Biochemist: The target's only tryptophan sits in a strand at the binding site, between a glutamine and an isoleucine. What protein is this, and what faces it?

Structural biologist: It is a DUF4258 domain-containing protein from Hyphomicrobiales, possibly a single domain of it, and the binder is an antibody Fv. None of these binders has been made or assayed, so every structure and binding effect is a prediction.

Biochemist: Here is the target: MLKPVVYTDHANTVLLDRGLNPASVERVLREPQWIEPDRIDPAVVRYFGAVPERDGRYLRVAAVETPVNFRIASVFLDRRARPK

And here are the starting heavy and light chains: VH: QVQLLQSGAELVRPGSSVKISCKASGYTSYVQFFHWVKQRPGQGLEWIGQIFLRSGKAHYNGNFRDKATLTADKSSSTAYMHLSSLTSEDSAVYFCARIEPPRGAFLYWGQGTLVTVSA VL: DIQMTQSPASLSVSVGETVTITCRASENIEDLLIWYQQKQGKSPQLLVYAASKLEDGVPSRFSGSGSGTQYSLKINSLQSEDFGSYYCQHNFGGQHTFGAGTKLEIK

Predicted complex (target, then binder):
Amino acid sequence: MLKPVVYTDHANTVLLDRGLNPASVERVLREPQWIEPDRIDPAVVRYFGAVPERDGRYLRVAAVETPVNFRIASVFLDRRARPK
Amino acid sequence: QVQLLQSGAELVRPGSSVKISCKASGYTSYVQFFHWVKQRPGQGLEWIGQIFLRSGKAHYNGNFRDKATLTADKSSSTAYMHLSSLTSEDSAVYFCARIEPPRGAFLYWGQGTLVTVSA
Amino acid sequence: DIQMTQSPASLSVSVGETVTITCRASENIEDLLIWYQQKQGKSPQLLVYAASKLEDGVPSRFSGSGSGTQYSLKINSLQSEDFGSYYCQHNFGGQHTFGAGTKLEIK
Repeated sequence: MLKPVVYTDHANTVLLDRGLNPASVERVLREPQWIEPDRIDPAVVRYFGAVPERDGRYLRVAAVETPVNFRIASVFLDRRARPK
Repeated sequence: QVQLLQSGAELVRPGSSVKISCKASGYTSYVQFFHWVKQRPGQGLEWIGQIFLRSGKAHYNGNFRDKATLTADKSSSTAYMHLSSLTSEDSAVYFCARIEPPRGAFLYWGQGTLVTVSA
Repeated sequence: DIQMTQSPASLSVSVGETVTITCRASENIEDLLIWYQQKQGKSPQLLVYAASKLEDGVPSRFSGSGSGTQYSLKINSLQSEDFGSYYCQHNFGGQHTFGAGTKLEIK
């Protein structure tokens, strides 16, 4: 039903260090508010969504969409506000 | 292979409303936004808003928040834009467009729907 | 809001000339700058994305450049099929703002 999400070792480390819930990461990935291309890797897309439990900051999830999964490359709490 | 097909031209009176559609085919990405863009005759392009197909959540250009309402039907991959309280300022060609996620750009555009508001 | 200032508004040029169109953003848009071509009565077509990446099938006489707040589209050795309107756009932070456009006409 839902396309599976696979985390890298780096992404898992960031989740743990930042206390980020995998459910929030997956919500942003599956229902983003907006997306941007990655500046470095043309296969990577940045997915953005609000994290209400974090005072309205945006979670940036960098991932590659393959035919069978999403591979998470990095996760970041972005202090930039919402889309204007 | 991706195609966006819009509904046909509309000729309407001031004060009325209109609903136009955009049907997508051939799209394979999980993340699917429909975007709407306005172009008045001889004028530039103006972004109206976006809707995420799977959730039906929309985000609007503030200039259109009281003018446009976006909806979507996930089962038919069709987006709709409802324009209300029409005036001559609303006479334009309206495009739907879709971002190709890795490019972050509108690669796919519908053919446009002409809306003419005439007394 | 991040404003886009596109110049010139119009150009009258001959086939074979080189043309440069510029867009200035009011804030850093981190290379999220896109160029479109629009022929009369048609939908816009993607030329360049991510400031400098040429879309597949677009002739190599088109090139994009710039960073930060200043970006350019260059057309070398203009061909007859290149006449029409050109628009820049940014999508930084989920906003979508187009430049006012440049009409490229045959002299």

With each chain numbered sequentially, how do they sit?

Structural biologist: The tryptophan is target W34. Heavy Q50 hydrogen-bonds to the backbone of target Q33 on one side of it, and the light G93 backbone bonds to target E36 on the other. Heavy V31, F33 and F52 gather around target P32, while heavy P101 and P102 cover target V45. Light E27 and D31 form salt bridges with target K84 and R39.

Biochemist: The first step is heavy S29R, in CDR-H1. What happens?

Structural biologist: Predicted affinity is lower. The serine hydrogen-bonds to target E65, whereas arginine bonds to that residue's backbone and forms no salt bridge. Heavy H59 gains contact with target Q33, but heavy Y30 loses target L2, F70 and its backbone bond to E65. The long side chain probably unsettles its neighbour, and we keep the serine.

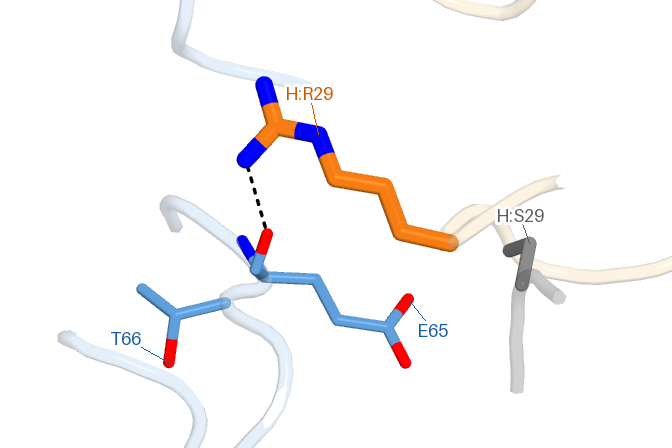
Heavy S29R near target E65 and T66, with the old side chain gray, the new one orange and the target's residues blue. The close-ups each come from a single predicted structure, whose polar contacts are dashed; a bond that most other predictions lack is treated as absent in the text.

Biochemist: What about light G93K, in CDR-L3?

Structural biologist: It is predicted to bind more tightly, and becomes the parent sequence, our best so far. The backbone bond to target E36 persists, while light E27 and Q95 let go of target K84 and light E30 loses its backbone bond to target R39. Those contacts don't explain a gain. A side chain here may steady a loop that glycine leaves flexible.

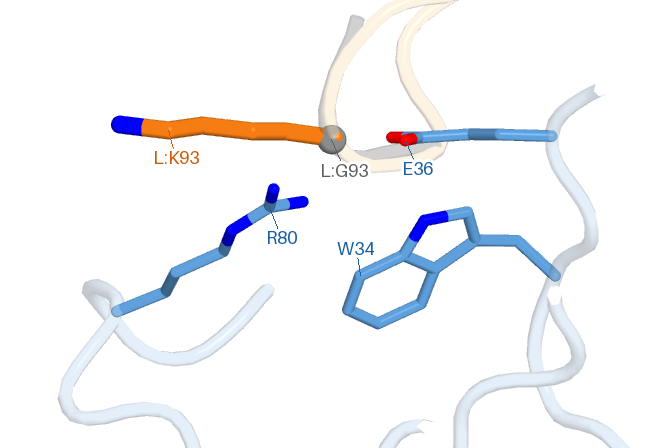
Light G93K beside target W34, E36 and R80.

Biochemist: Next come heavy R54Q, in CDR-H2, and light K93G.

Structural biologist: Predicted affinity is lower, so the parent sequence stands. The arginine grazes target L2 and R30, and glutamine finds no lasting partner. Glycine keeps the backbone bond to target E36. Light E27 gains a salt bridge to target R82, and heavy Y30 loses target K3. Undoing the previous gain could account for the result, though the mutations aren't separated.

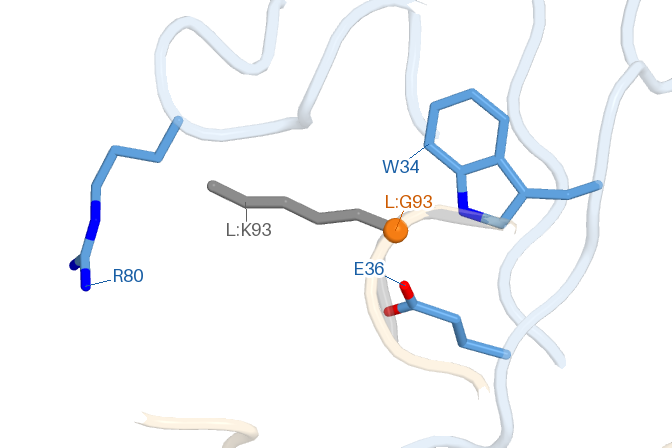
Light K93G with target W34, E36 and R80.

Biochemist: How do heavy Y30M, heavy F52Q and light L32A fare together?

Structural biologist: That variant is predicted to bind much more weakly. The tyrosine lies against target L2, K3, R30 and F70, with a backbone bond to E65, and methionine retains only L2. Glutamine keeps target E31 and bonds to the backbone of target R30, but gives up the phenylalanine's contact with P32. Alanine falls short of target E36 and P37, which the leucine reaches. Lost nonpolar surface is a plausible cause, with no single mutation identifiable as the culprit.

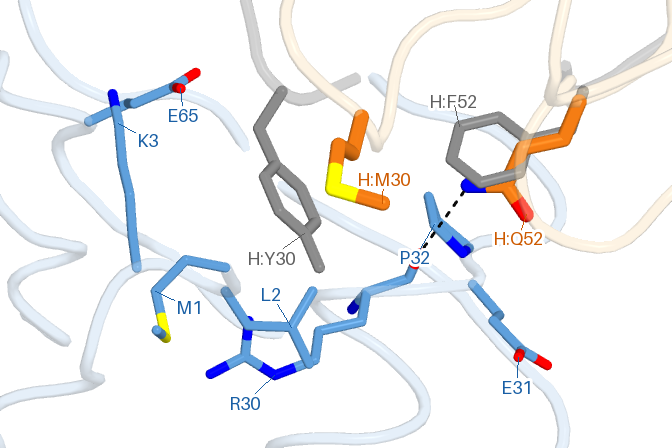
Heavy Y30M and F52Q among target L2, K3, R30, E31, P32 and E65.

Biochemist: And heavy R103D, in CDR-H3, with light L32F and F92L?

Structural biologist: Predicted affinity is far lower, and the binder has no reliable placement, so I can't describe new contacts. In the parent sequence, heavy R103 brushes target P37, light L32 rests on target E36 and P37, and light F92 also meets E36. Reshaping both hydrophobic side chains while adding an acid near that glutamate may be too much for one patch.

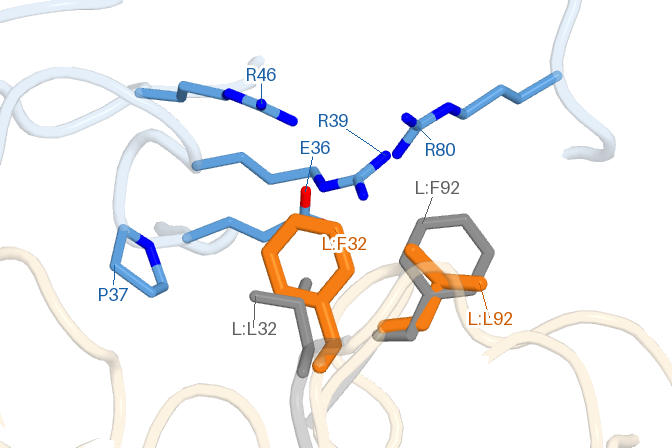
Light L32F and F92L laid onto the earlier design's pose, near target E36, P37, R39 and R80.

Biochemist: What does light F92Y do alone?

Structural biologist: Predicted affinity is about the same, and we stay with phenylalanine. Its ring sits against target E36, while tyrosine only skims target E36 and R80. The extra hydroxyl seems tolerated without finding a useful partner.

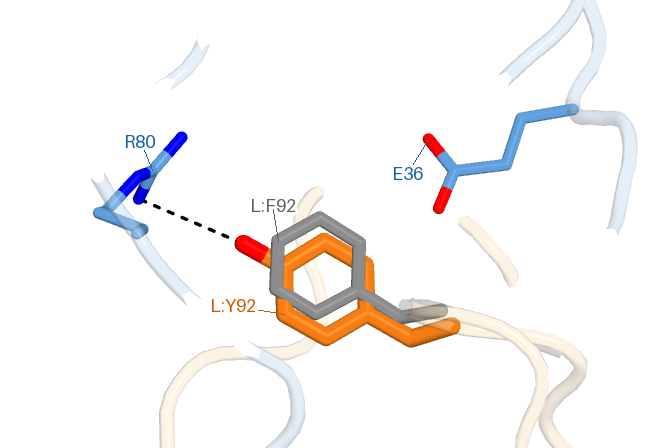
Light F92Y next to target E36 and R80.

Biochemist: The next step combines heavy R54N, heavy P102L and light K93V.

Structural biologist: The combination is predicted to bind more tightly and becomes the parent sequence. Leucine keeps the proline's contact with target V45 and extends to A43, a natural match between nonpolar side chains. Asparagine drops the arginine's faint contacts, and valine preserves the backbone bond to target E36. Light E30 regains its backbone bond to target R39, while heavy Y30 loses target K3. The leucine is an attractive explanation, but it isn't isolated. Position 93 of the light chain apparently needs no positive charge.

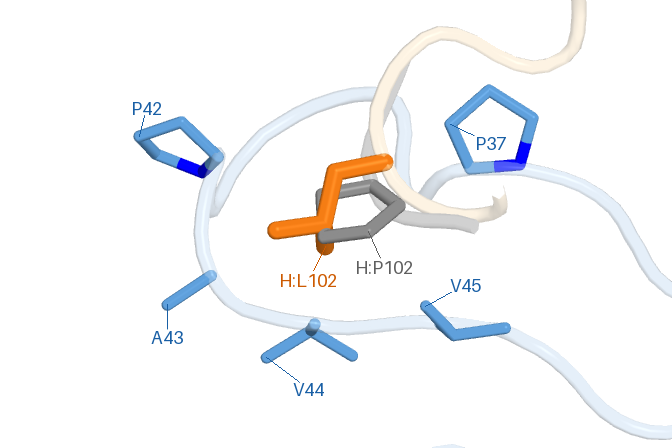
Heavy P102L facing target P42, A43, V44 and V45.

Biochemist: Then heavy L102F with light E30R, in CDR-L1?

Structural biologist: Predicted affinity is much lower, with no dependable model of the complex. In the parent sequence, light E30 lies along target R39, bonds to it through the backbone and forms a salt bridge with target R80. An arginine there would presumably be repelled by both. Phenylalanine also brings more bulk to the leucine's place by target A43 and V45, so either mutation may contribute.

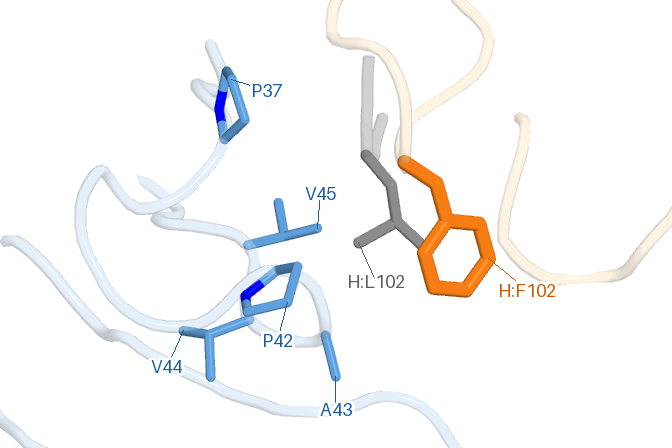
Heavy L102F laid onto the earlier design's pose, by target P42, A43 and V45.

Biochemist: What follows from heavy S29A and L102V?

Structural biologist: The pair is predicted to bind more weakly. Alanine has no hydroxyl to bond with target E65, and neighbouring heavy Y30 loses target L2. The shorter valine meets target P42 in place of A43 and V45. Light Q95 picks up target K84, but each mutation gives up an interaction, and neither is kept.

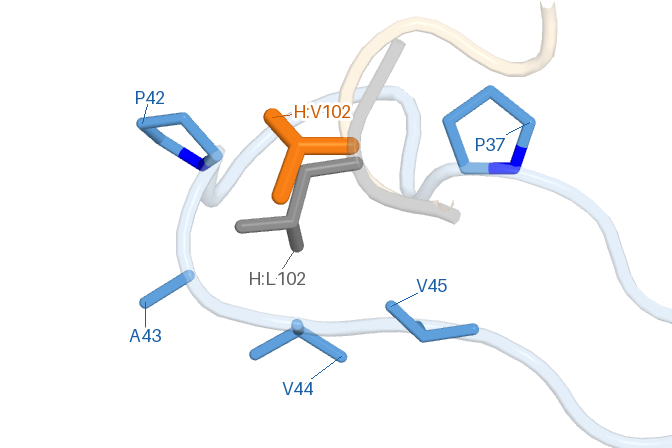
Heavy L102V alongside target P42, A43 and V45.

Biochemist: How about light E30Y and L32N?

Structural biologist: Predicted affinity is far lower. Tyrosine still leans on target R39, but the backbone bond to it and the salt bridge to target R80 disappear. The leucine covers target P37 and R39, whereas polar asparagine hardly reaches P37. I infer that this loop benefits from an acid beside a hydrophobic residue, without knowing which matters more.

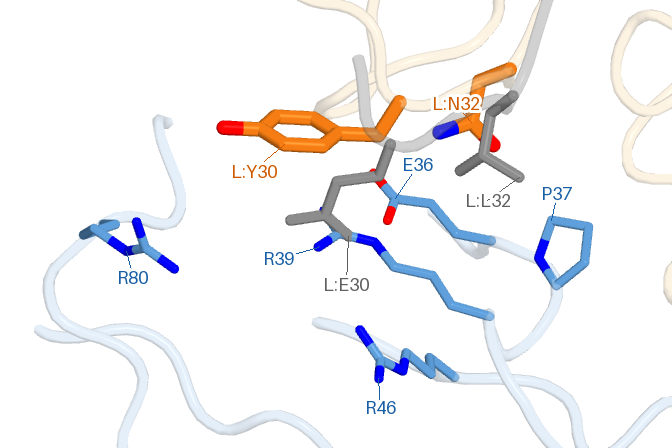
Light E30Y and L32N opposite target P37, R39 and R80.

Biochemist: In CDR-H2, what do heavy F52L and N54Q do?

Structural biologist: Predicted affinity is higher, and both enter the parent sequence. Phenylalanine spans target R30, E31 and P32, while leucine keeps just E31. Neither asparagine nor glutamine holds a steady contact. Heavy Y30 trades target L2 for K3, and light E30 loses its backbone bond to target R39. The contacts offer no clear reason for the improvement.

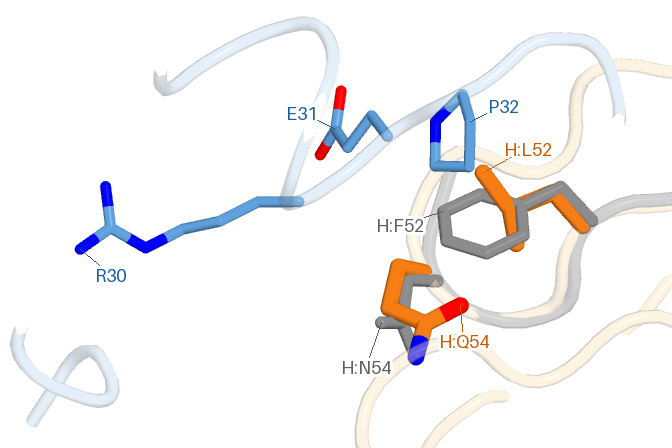
Heavy F52L and N54Q near target R30, E31 and P32.

Biochemist: And light G94E, in CDR-L3?

Structural biologist: It is predicted to bind far more weakly, and no trustworthy arrangement emerges. The glycine only lightly touches target W34, E36 and P83, yet this mutation alone does the damage. There may be no room for a side chain, or the loop may need a backbone shape that favors glycine. Repulsion from target E36 could add to that.

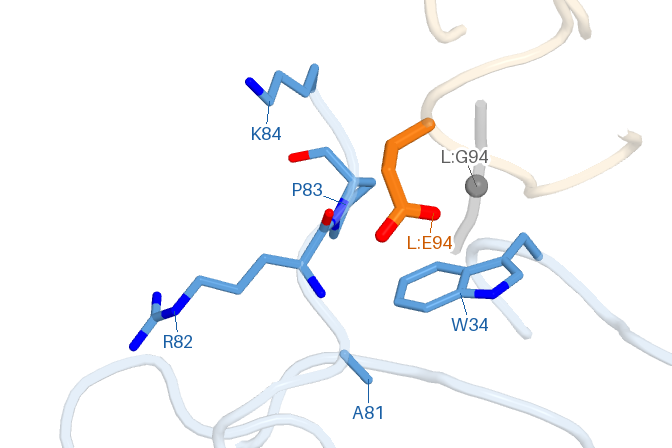
Light G94E laid onto the earlier design's pose, among target W34, R82, P83 and K84.

Biochemist: What about heavy L52F together with light G94P?

Structural biologist: Predicted affinity is again much lower, and the binder's position is too uncertain to read contacts from. The leucine it replaces touches target E31, but phenylalanine sits there comfortably in earlier designs. I therefore suspect the proline, which adds bulk and locks the backbone beside target W34.

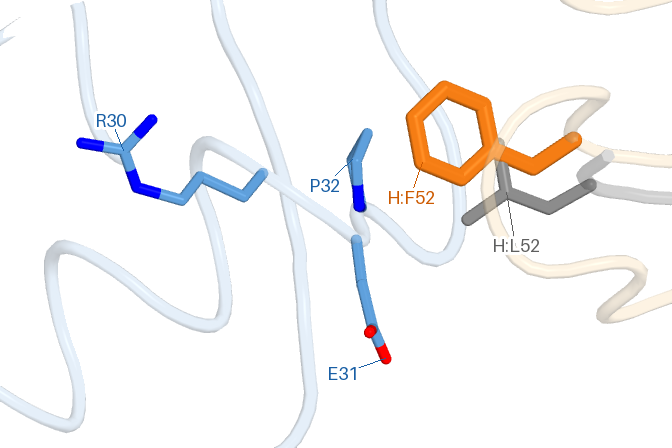
Heavy L52F by target R30, E31 and P32.

Biochemist: Now heavy L102V and R103Q?

Structural biologist: This variant is predicted to bind more weakly. Valine leaves target A43 and V45 and merely grazes P37 and P42. Glutamine, like the arginine, only brushes target P37. Heavy I99 gains target I35, and light L32 replaces light F92 against target E36. Both variants with this valine lose the same nonpolar patch, which suggests it is too short.

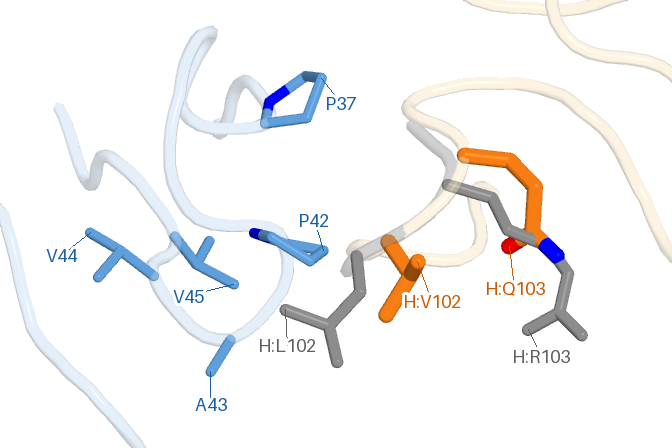
Heavy L102V and R103Q near target P37, P42, A43 and V45.

Biochemist: And heavy H59L, in CDR-H2, with heavy L102F?

Structural biologist: Predicted affinity is lower, so the parent sequence is unchanged. Histidine skims target Q33, and its replacement skims target Q33 and K84. Phenylalanine still covers target A43 and V45, but heavy P101 loses target I35 and heavy Y30 loses target K3. The ring may nudge its neighbour aside. It can evidently fit, though, which points to light E30R as the larger problem in their earlier pairing.

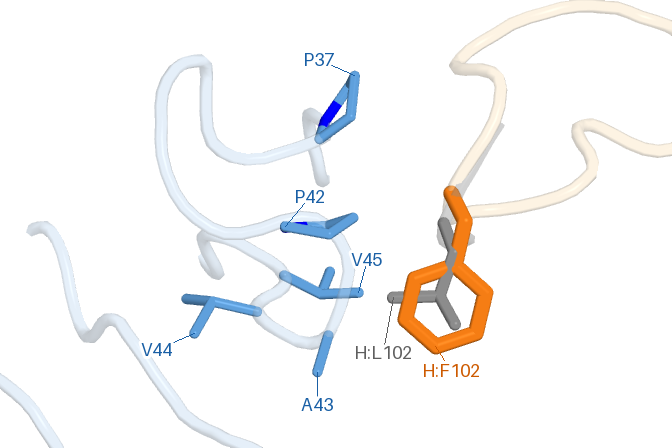
Heavy L102F against target A43, V44 and V45.

Biochemist: Which design comes out best overall?

Structural biologist: The one carrying heavy F52L, R54Q and P102L with light G93V, relative to the start. It is predicted to bind much more tightly than the starting design, with a confidently modelled interface.

Its sequence is: VH: QVQLLQSGAELVRPGSSVKISCKASGYTSYVQFFHWVKQRPGQGLEWIGQILLQSGKAHYNGNFRDKATLTADKSSSTAYMHLSSLTSEDSAVYFCARIEPLRGAFLYWGQGTLVTVSA VL: DIQMTQSPASLSVSVGETVTITCRASENIEDLLIWYQQKQGKSPQLLVYAASKLEDGVPSRFSGSGSGTQYSLKINSLQSEDFGSYYCQHNFVGQHTFGAGTKLEIK

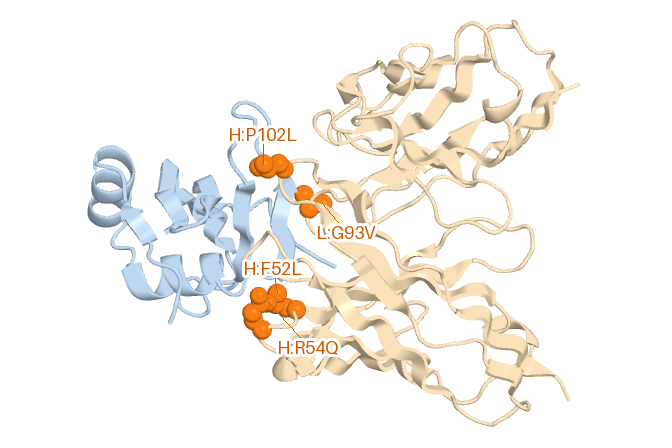
The whole final complex, with the target pale blue, the binder pale orange and the side chains that differ from the start as orange spheres.

Biochemist: So what does this target want from a binder?

Structural biologist: The predictions favor nonpolar cover around its strand, anchored by hydrogen bonds from heavy Q50 to the target Q33 backbone and from the light V93 backbone to target E36. On the heavy side, they favor aromatic Y30 against target K3, R30 and F70, small polar S29 next to it, and V31 and F33 over target P32. Heavy P101 covers target I35 and V45, and leucine looks the best fit at heavy 102 for target A43 and V45. Leucine also suits heavy 52, while heavy 54 needs no direct contact.

On the light side, they favor acidic E30 near target R39 and R80, leucine at 32 over target P37, either phenylalanine or tyrosine at 92, a side chain such as valine or lysine at 93, and glycine at 94. The clearest things to avoid are arginine at heavy 29 and glutamate at light 94. With less certainty, since those mutations come in combinations, the predictions also disfavor proline at light 94, replacing heavy Y30, light E30 or light L32, and shortening heavy L102.